Designing a minibinder against YjgH

The target was the RutC family protein YjgH from Cyanophyceae.

Target sequence: MAQNIQRLNPPELGDPSHYGFTNIVLVPAHQTLVFIAGQGGMNQQGNSTDFDSQLSQAFTNLRAALVAVGATPEQVVKITVLSVDHDARKQELISAARNAMWPGDIKPASTLIPVPRLAGEGMLFEIDAMVAIPTPEER

Starting binder sequence: SEEERERLVNEVRLLIGPPKKYSDSKAIVDISFETMEDLIRRFPEYADELSKMLEEAKAKYGQ

Modelled complex:
């Protein structure tokens, strides 16, 4: 079958793989696009937790969304990461989290946005995703 | 492809849990274990080997 999704790191942009993302992800027009709303990491009891706990729970929630649509992490093409009161420690931890979710060569494009506050009280981290999966008629 | 599957499994095999720098980060350990659990589910031909690796990693780094 023809190659559907391409991932590129032109030399001019450097190789961001140690940060856990890819510079460019090319999606053919006939793929089915899936937009996953931002996933936070607060627990179900409604209690605020620390950034690190919210980070791991947000990735768990992202994985649950992928399972719900029959997608794999390798089919994620773009993520947006929102970080409250962002600093260098959170930067390193987020890079490590991306590499834990995507340990191989196939990684999404990524934008990290420091923010002063998220929508919910006590939210410290949020991640959304754009996913591309084969359209059933192409099978 | 089969080669892409085998390459991904081999990369997980080499990592055996989180990178050493993050081995005391509960968050990174948890994400790493969930990635291994995902691979076990997706690649049944490697499930016995990956499950053994996960159990060893949980004993070394887990809760």
């Amino acid at each position: 079958m023809a190659q559907n999704i391409q991932r590129l790191n032109p030399p001019e942009l450097g190789d961001p793989s140690h940060y856990g993302f890819t510079n460019i992800v090319l999606v053919p027009a006939h793929q089915t696009l899936v937009f996953i709303a931002g996933q936070g990491g607060m627990n179900q009891q409604g209690n605020s937790t620390d950034f690190d706990s919210q980070l791991s729970q947000a990735f768990t929630n992202l994985r649950a969304a992928l399972v719900a649509v029959g997608a794999t992490p390798e089919q994620v093409v773009k993520i947006t990461v929102l970080s409250v009161d962002h600093d260098a420690r959170k930067q390193e931890l987020i890079s490590a989290a991306r590499n834990a979710m995507w340990p191989g060569d196939i990684k999404p494009a990524s934008t990290l946005i420091p923010v002063p506050r998220l929508a919910g009280e006590g939210m410290l981290f949020e991640i959304d995703a754009m996913v591309a999966i084969p359209t059933p008629e192409e099978r | 492809s089969e080669e892409e599957r085998e390459r991904l499994v081999n990369e997980v095999r080499l990592l055996i849990g989180p990178p050493k720098k993050y081995s005391d980060s509960k968050a990174i350990v948890d994400i790493s274990f969930e990635t291994m659990e995902d691979l076990i589910r997706r690649f049944p031909e490697y499930a016995d080997e990956l499950s053994k690796m996960l159990e060893e990693a949980k004993a070394k780094y887990g809760q």

All structures and outcomes described here were computed, and none was measured in an experiment.

1. The swap E34Q left predicted binding about level with the parent, the best design so far. In the binder's second helix, E34 had formed a hydrogen bond to target T60 and a salt bridge with target R63. Glutamine kept the hydrogen bond and still lay against R63, suggesting that the charge was dispensable. The starting design remained the parent.

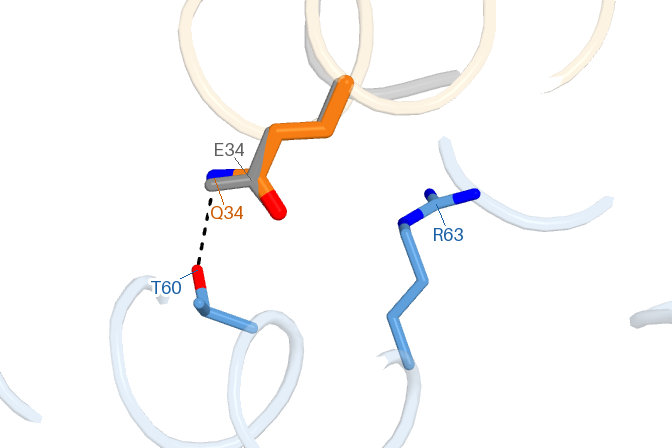
E34Q beside target T60 and R63, with the old side chain gray, the new one orange and target residues blue. Only one of the repeated predictions is pictured each time, with dashes for its possible hydrogen bonds; only those that persist from model to model count as bonds in the text.

2. D30K, also in the second helix, made no appreciable predicted difference and was not kept. Aspartate had grazed target S56, whereas the longer lysine rested against it and hydrogen-bonded to target Q57. Binder E34 lost its salt bridge, so the changes may have offset each other.

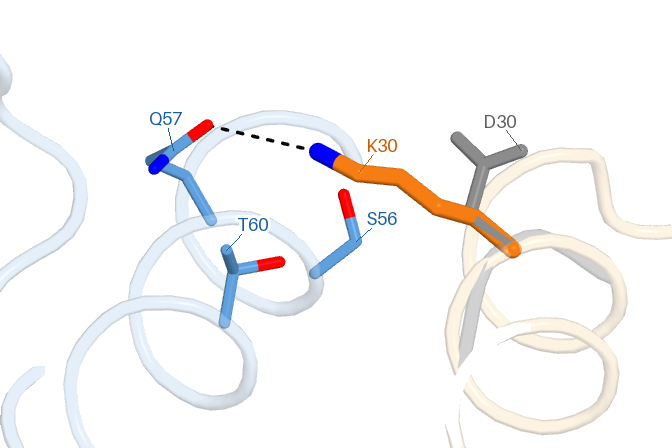
D30K with target S56, Q57 and T60.

3. L39Y gave a predicted gain and became the parent. This second-helix leucine had made no lasting target contact, and tyrosine only brushed target E74 and P103. Elsewhere, binder E11 and L15 gained contact with target P103 and A100, respectively, and binder Y22 hydrogen-bonded to target E92. The larger ring may have helped indirectly, by adjusting how the binder sat.

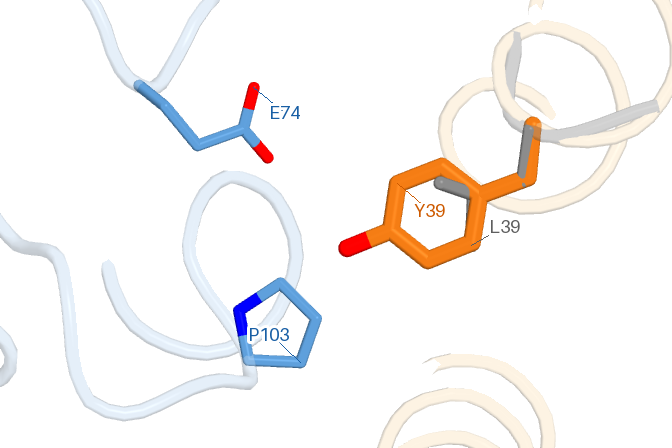
L39Y with target E74 and P103.

4. For S32A, the predicted effect was neutral, and the parent stood. Serine and alanine at this second-helix position both made only glancing contact with target A100, so the hydroxyl apparently contributed little.

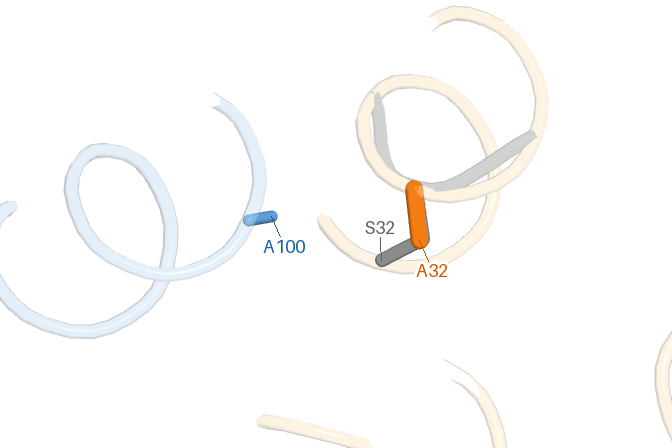
S32A with target A100.

5. I31M produced a predicted loss and was dropped. From the second helix, isoleucine had nestled against a largely hydrophobic patch formed by target S56, F59, A97, A100 and M101. Methionine lost contact with M101, and the hydrogen bond from binder Y22 to target E92 also disappeared. The branched, less flexible isoleucine probably fitted this patch better.

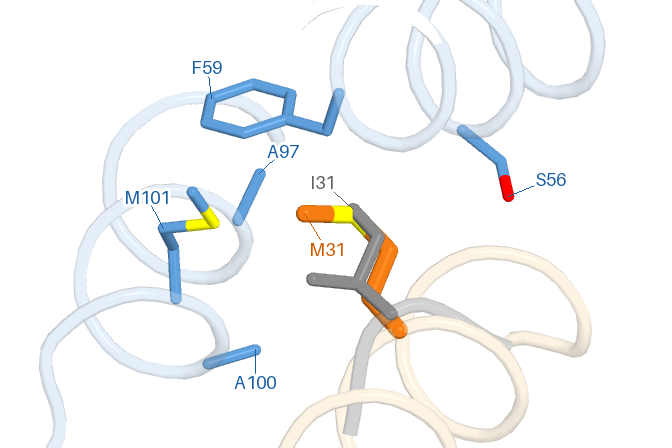
I31M with target S56, F59, A97, A100 and M101.

6. The predicted effect of L15A was negative, so leucine stayed. It had reached from the first helix to target A100 and P103, while alanine reached only P103. Binder E11 also lost its contact with P103, and binder Y22 its hydrogen bond. The shorter side chain likely left this nonpolar surface less well covered.

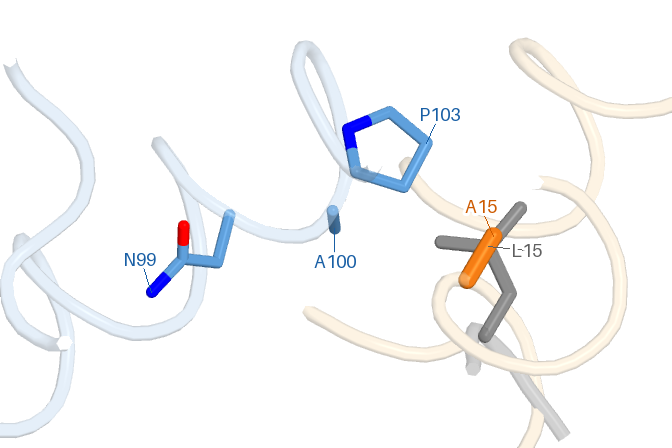
L15A with target N99, A100 and P103.

7. With E34H, predicted binding was essentially unchanged, and the parent was retained. Histidine preserved the hydrogen bond to target T60 and replaced the salt bridge to target R63 with simple contact. As with glutamine, a polar group able to reach T60 seemed sufficient.

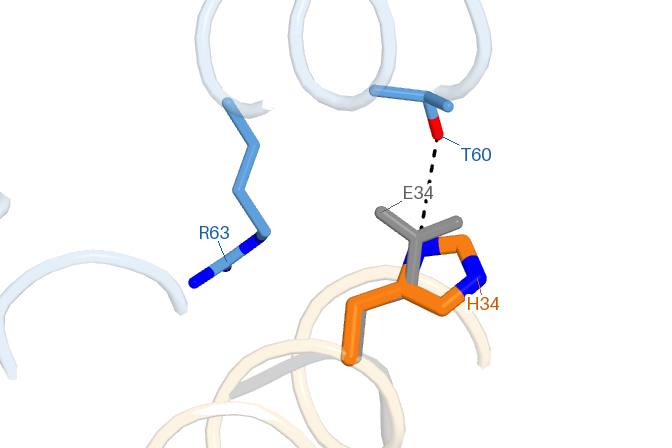
E34H with target T60 and R63.

8. E11M+Y22Q+E34D caused a large predicted loss and was discarded. In the parent, first-helix E11 had lain against target P103 and G104, and Y22, in the binder's loop, had touched target L93 and hydrogen-bonded to target E92. E34 had engaged target T60 and R63. Losing the aromatic ring or shortening the acid could have mattered, but the design could not be placed reliably on the target, and no swap could be singled out.

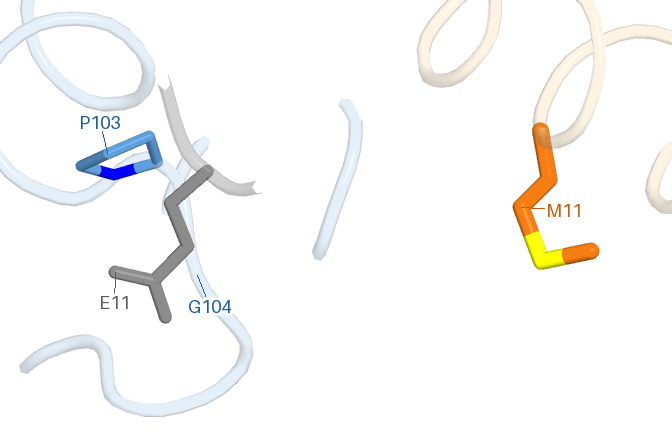
E11M overlaid on the parent's pose, with target P103 and G104.

9. L14F was neutral in the prediction and was not carried forward. Leucine, in the first helix, had only skimmed target P103, while phenylalanine settled against both P103 and target N99. Binder Y22 lost its hydrogen bond, and the added contact brought no net benefit.

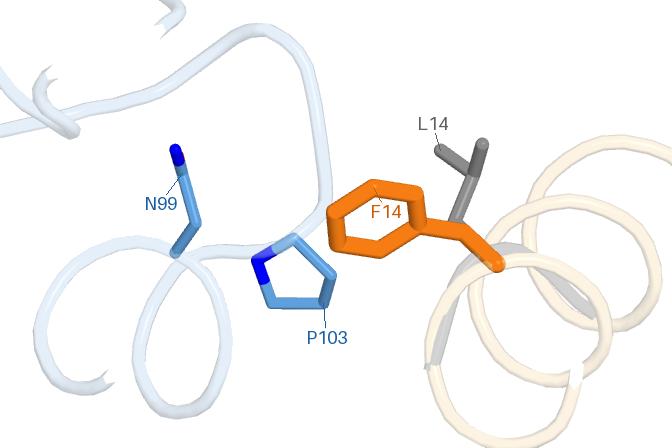
L14F with target N99 and P103.

10. T35Y led to a large predicted loss, leaving the parent in place. This second-helix threonine had hydrogen-bonded to target R63 and the backbone of target A100 while touching target P103. No dependable bound structure emerged with tyrosine. Its hydroxyl lies much farther from the backbone, so it probably could not reproduce those bonds, and its ring may have been too bulky.

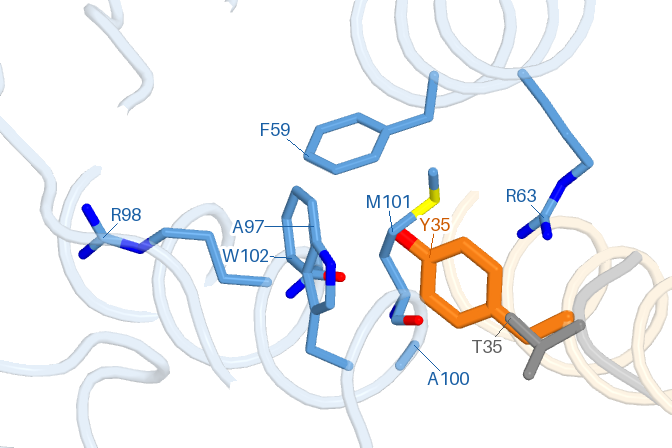
T35Y overlaid on the parent's pose, with target F59, R63, A97, R98, A100, M101 and W102.

11. E34Q, now made in the parent carrying L39Y, again had no clear predicted effect and was set aside. Glutamine retained the hydrogen bond to target T60 and touched target R63 without a salt bridge, reinforcing the view that this position did not need a charge.

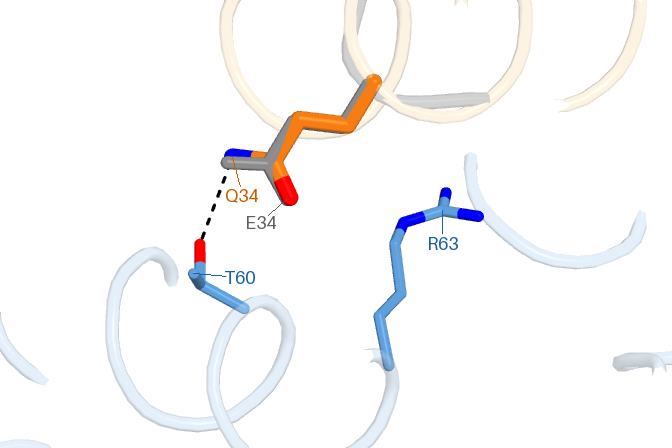
E34Q with target T60 and R63.

12. For P18L, the predicted effect was positive, and this design became the parent. Proline, in the first helix, had made no consistent contact, whereas leucine lay against target N99 and A100. The added nonpolar contact plausibly outweighed the contacts lost between binder E11 and target P103 and between binder E34 and target T60. Leucine also suits a helix better than proline generally does.

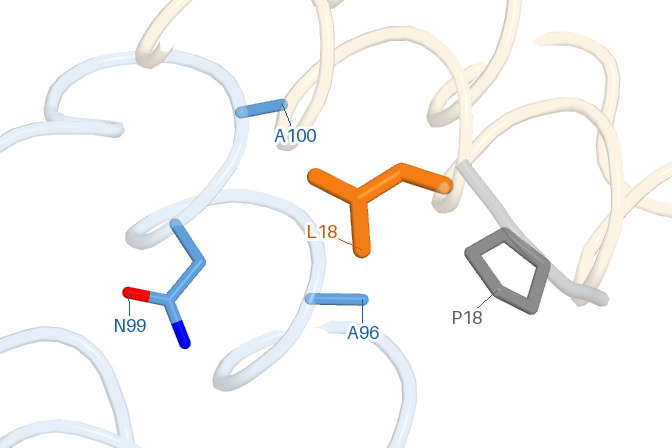
P18L with target A96, N99 and A100, the earlier binder overlaid on the new pose.

13. A27L brought a large predicted loss and was not kept. Alanine, in the second helix, had sat against target D52, L55 and S56, with a backbone hydrogen bond to D52. Leucine still touched these residues and reached target L93, but the hydrogen bond vanished and binder I28 lost its own contact with L93. The extra bulk probably disturbed a close fit.

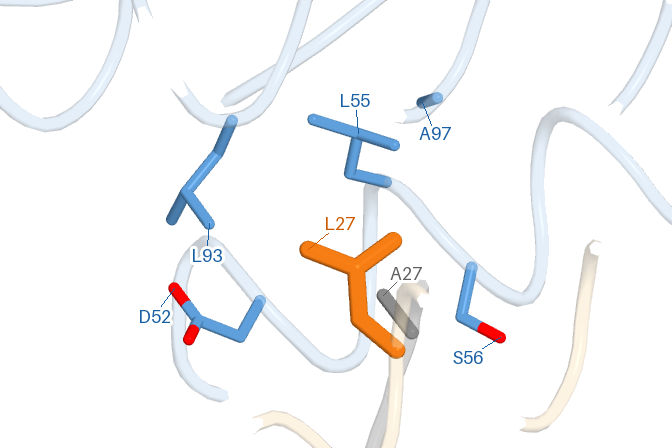
A27L with target D52, L55, S56, L93 and A97.

14. R41A yielded neither a predicted gain nor a loss, and the parent stayed. Neither side chain at this second-helix position made sustained contact with the target, which probably explained the tolerance despite small shifts elsewhere.

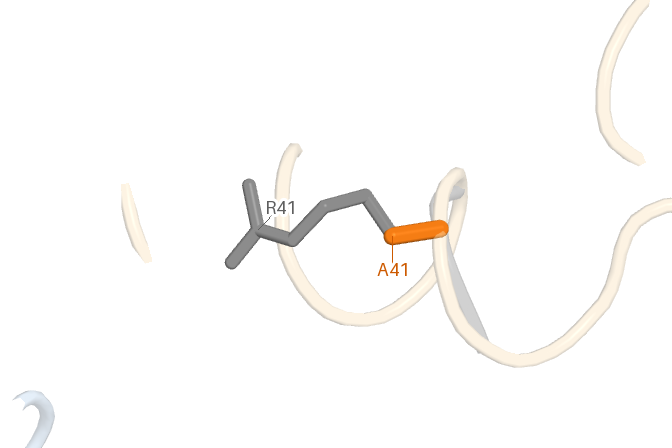
R41A, with no target residue close enough to be drawn.

15. The predicted effect of E11R+A27R+I31V was strongly negative, and the design was dropped. In the parent, E11 had touched target G104, A27 had fitted against target D52, L55 and S56, and I31 had covered the patch around target F59. The new design had no trustworthy placement on the target. Crowding by arginine at binder position 27 would agree with A27L, and valine may have underfilled the patch, but none of these swaps was tested alone.

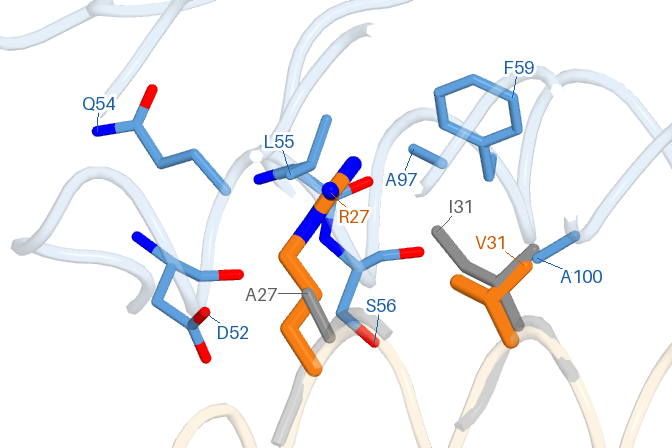
I31V and A27R overlaid on the parent's pose, with target D52, Q54, L55, S56, F59, A97 and A100.

16. L14E+P19L+S32A gave a predicted gain and replaced the parent. In the first helix, position 14 still only grazed target P103, and position 19 still had no stable target contact. Position 32 continued to brush target A100, while binder E11 regained contact with target P103. These contacts did not clearly explain the gain. Replacing a helical proline may have steadied the binder, but although S32A alone had been neutral in an earlier parent, no individual swap could be credited.

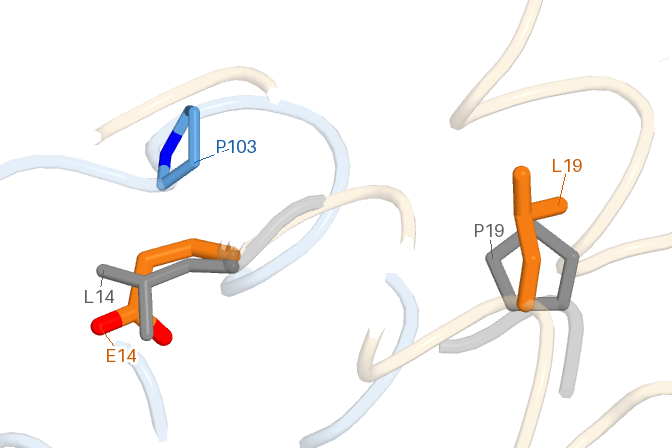
L14E and P19L with target P103.

Design 16 was the best overall. It carried L14E+P18L+P19L+S32A+L39Y and showed a large predicted gain over the starting binder, with a confidently modelled interface.

Final binder sequence: SEEERERLVNEVRELIGLLKKYSDSKAIVDIAFETMEDYIRRFPEYADELSKMLEEAKAKYGQ

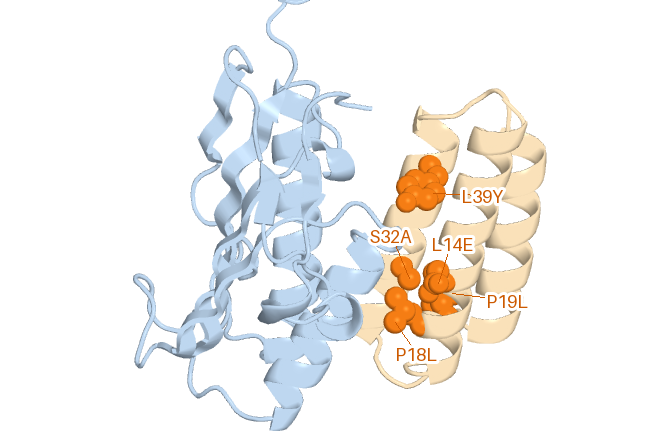
The final complex, with the target pale blue, the binder pale orange and side chains that differ from the start shown as orange spheres.

The predictions favored a binder that covered the target's nonpolar surface with closely fitting side chains. Isoleucine at binder position 31 suited the patch around target F59, A97, A100 and M101, and leucines at 15 and 18 covered target N99, A100 and P103. Binder I28 and Y22 extended the interface toward target E92, L93, A96 and A97, though neither was varied alone. Tyrosine was preferred to leucine at binder position 39 despite making little direct contact.

At the close-fitting sites, the predictions favored alanine at binder position 27, beside target D52, and threonine at 35, bonded to target R63 and the A100 backbone. Binder position 34 accepted glutamate, glutamine or histidine, each hydrogen-bonding to target T60. Salt bridges from binder D38 to target R63 and from binder R42 to target E74 were present in both the starting and final designs but went untested. The changes to avoid, according to the predictions, were added bulk at binder positions 27 and 35, methionine at 31 and shortening leucine 15 to alanine.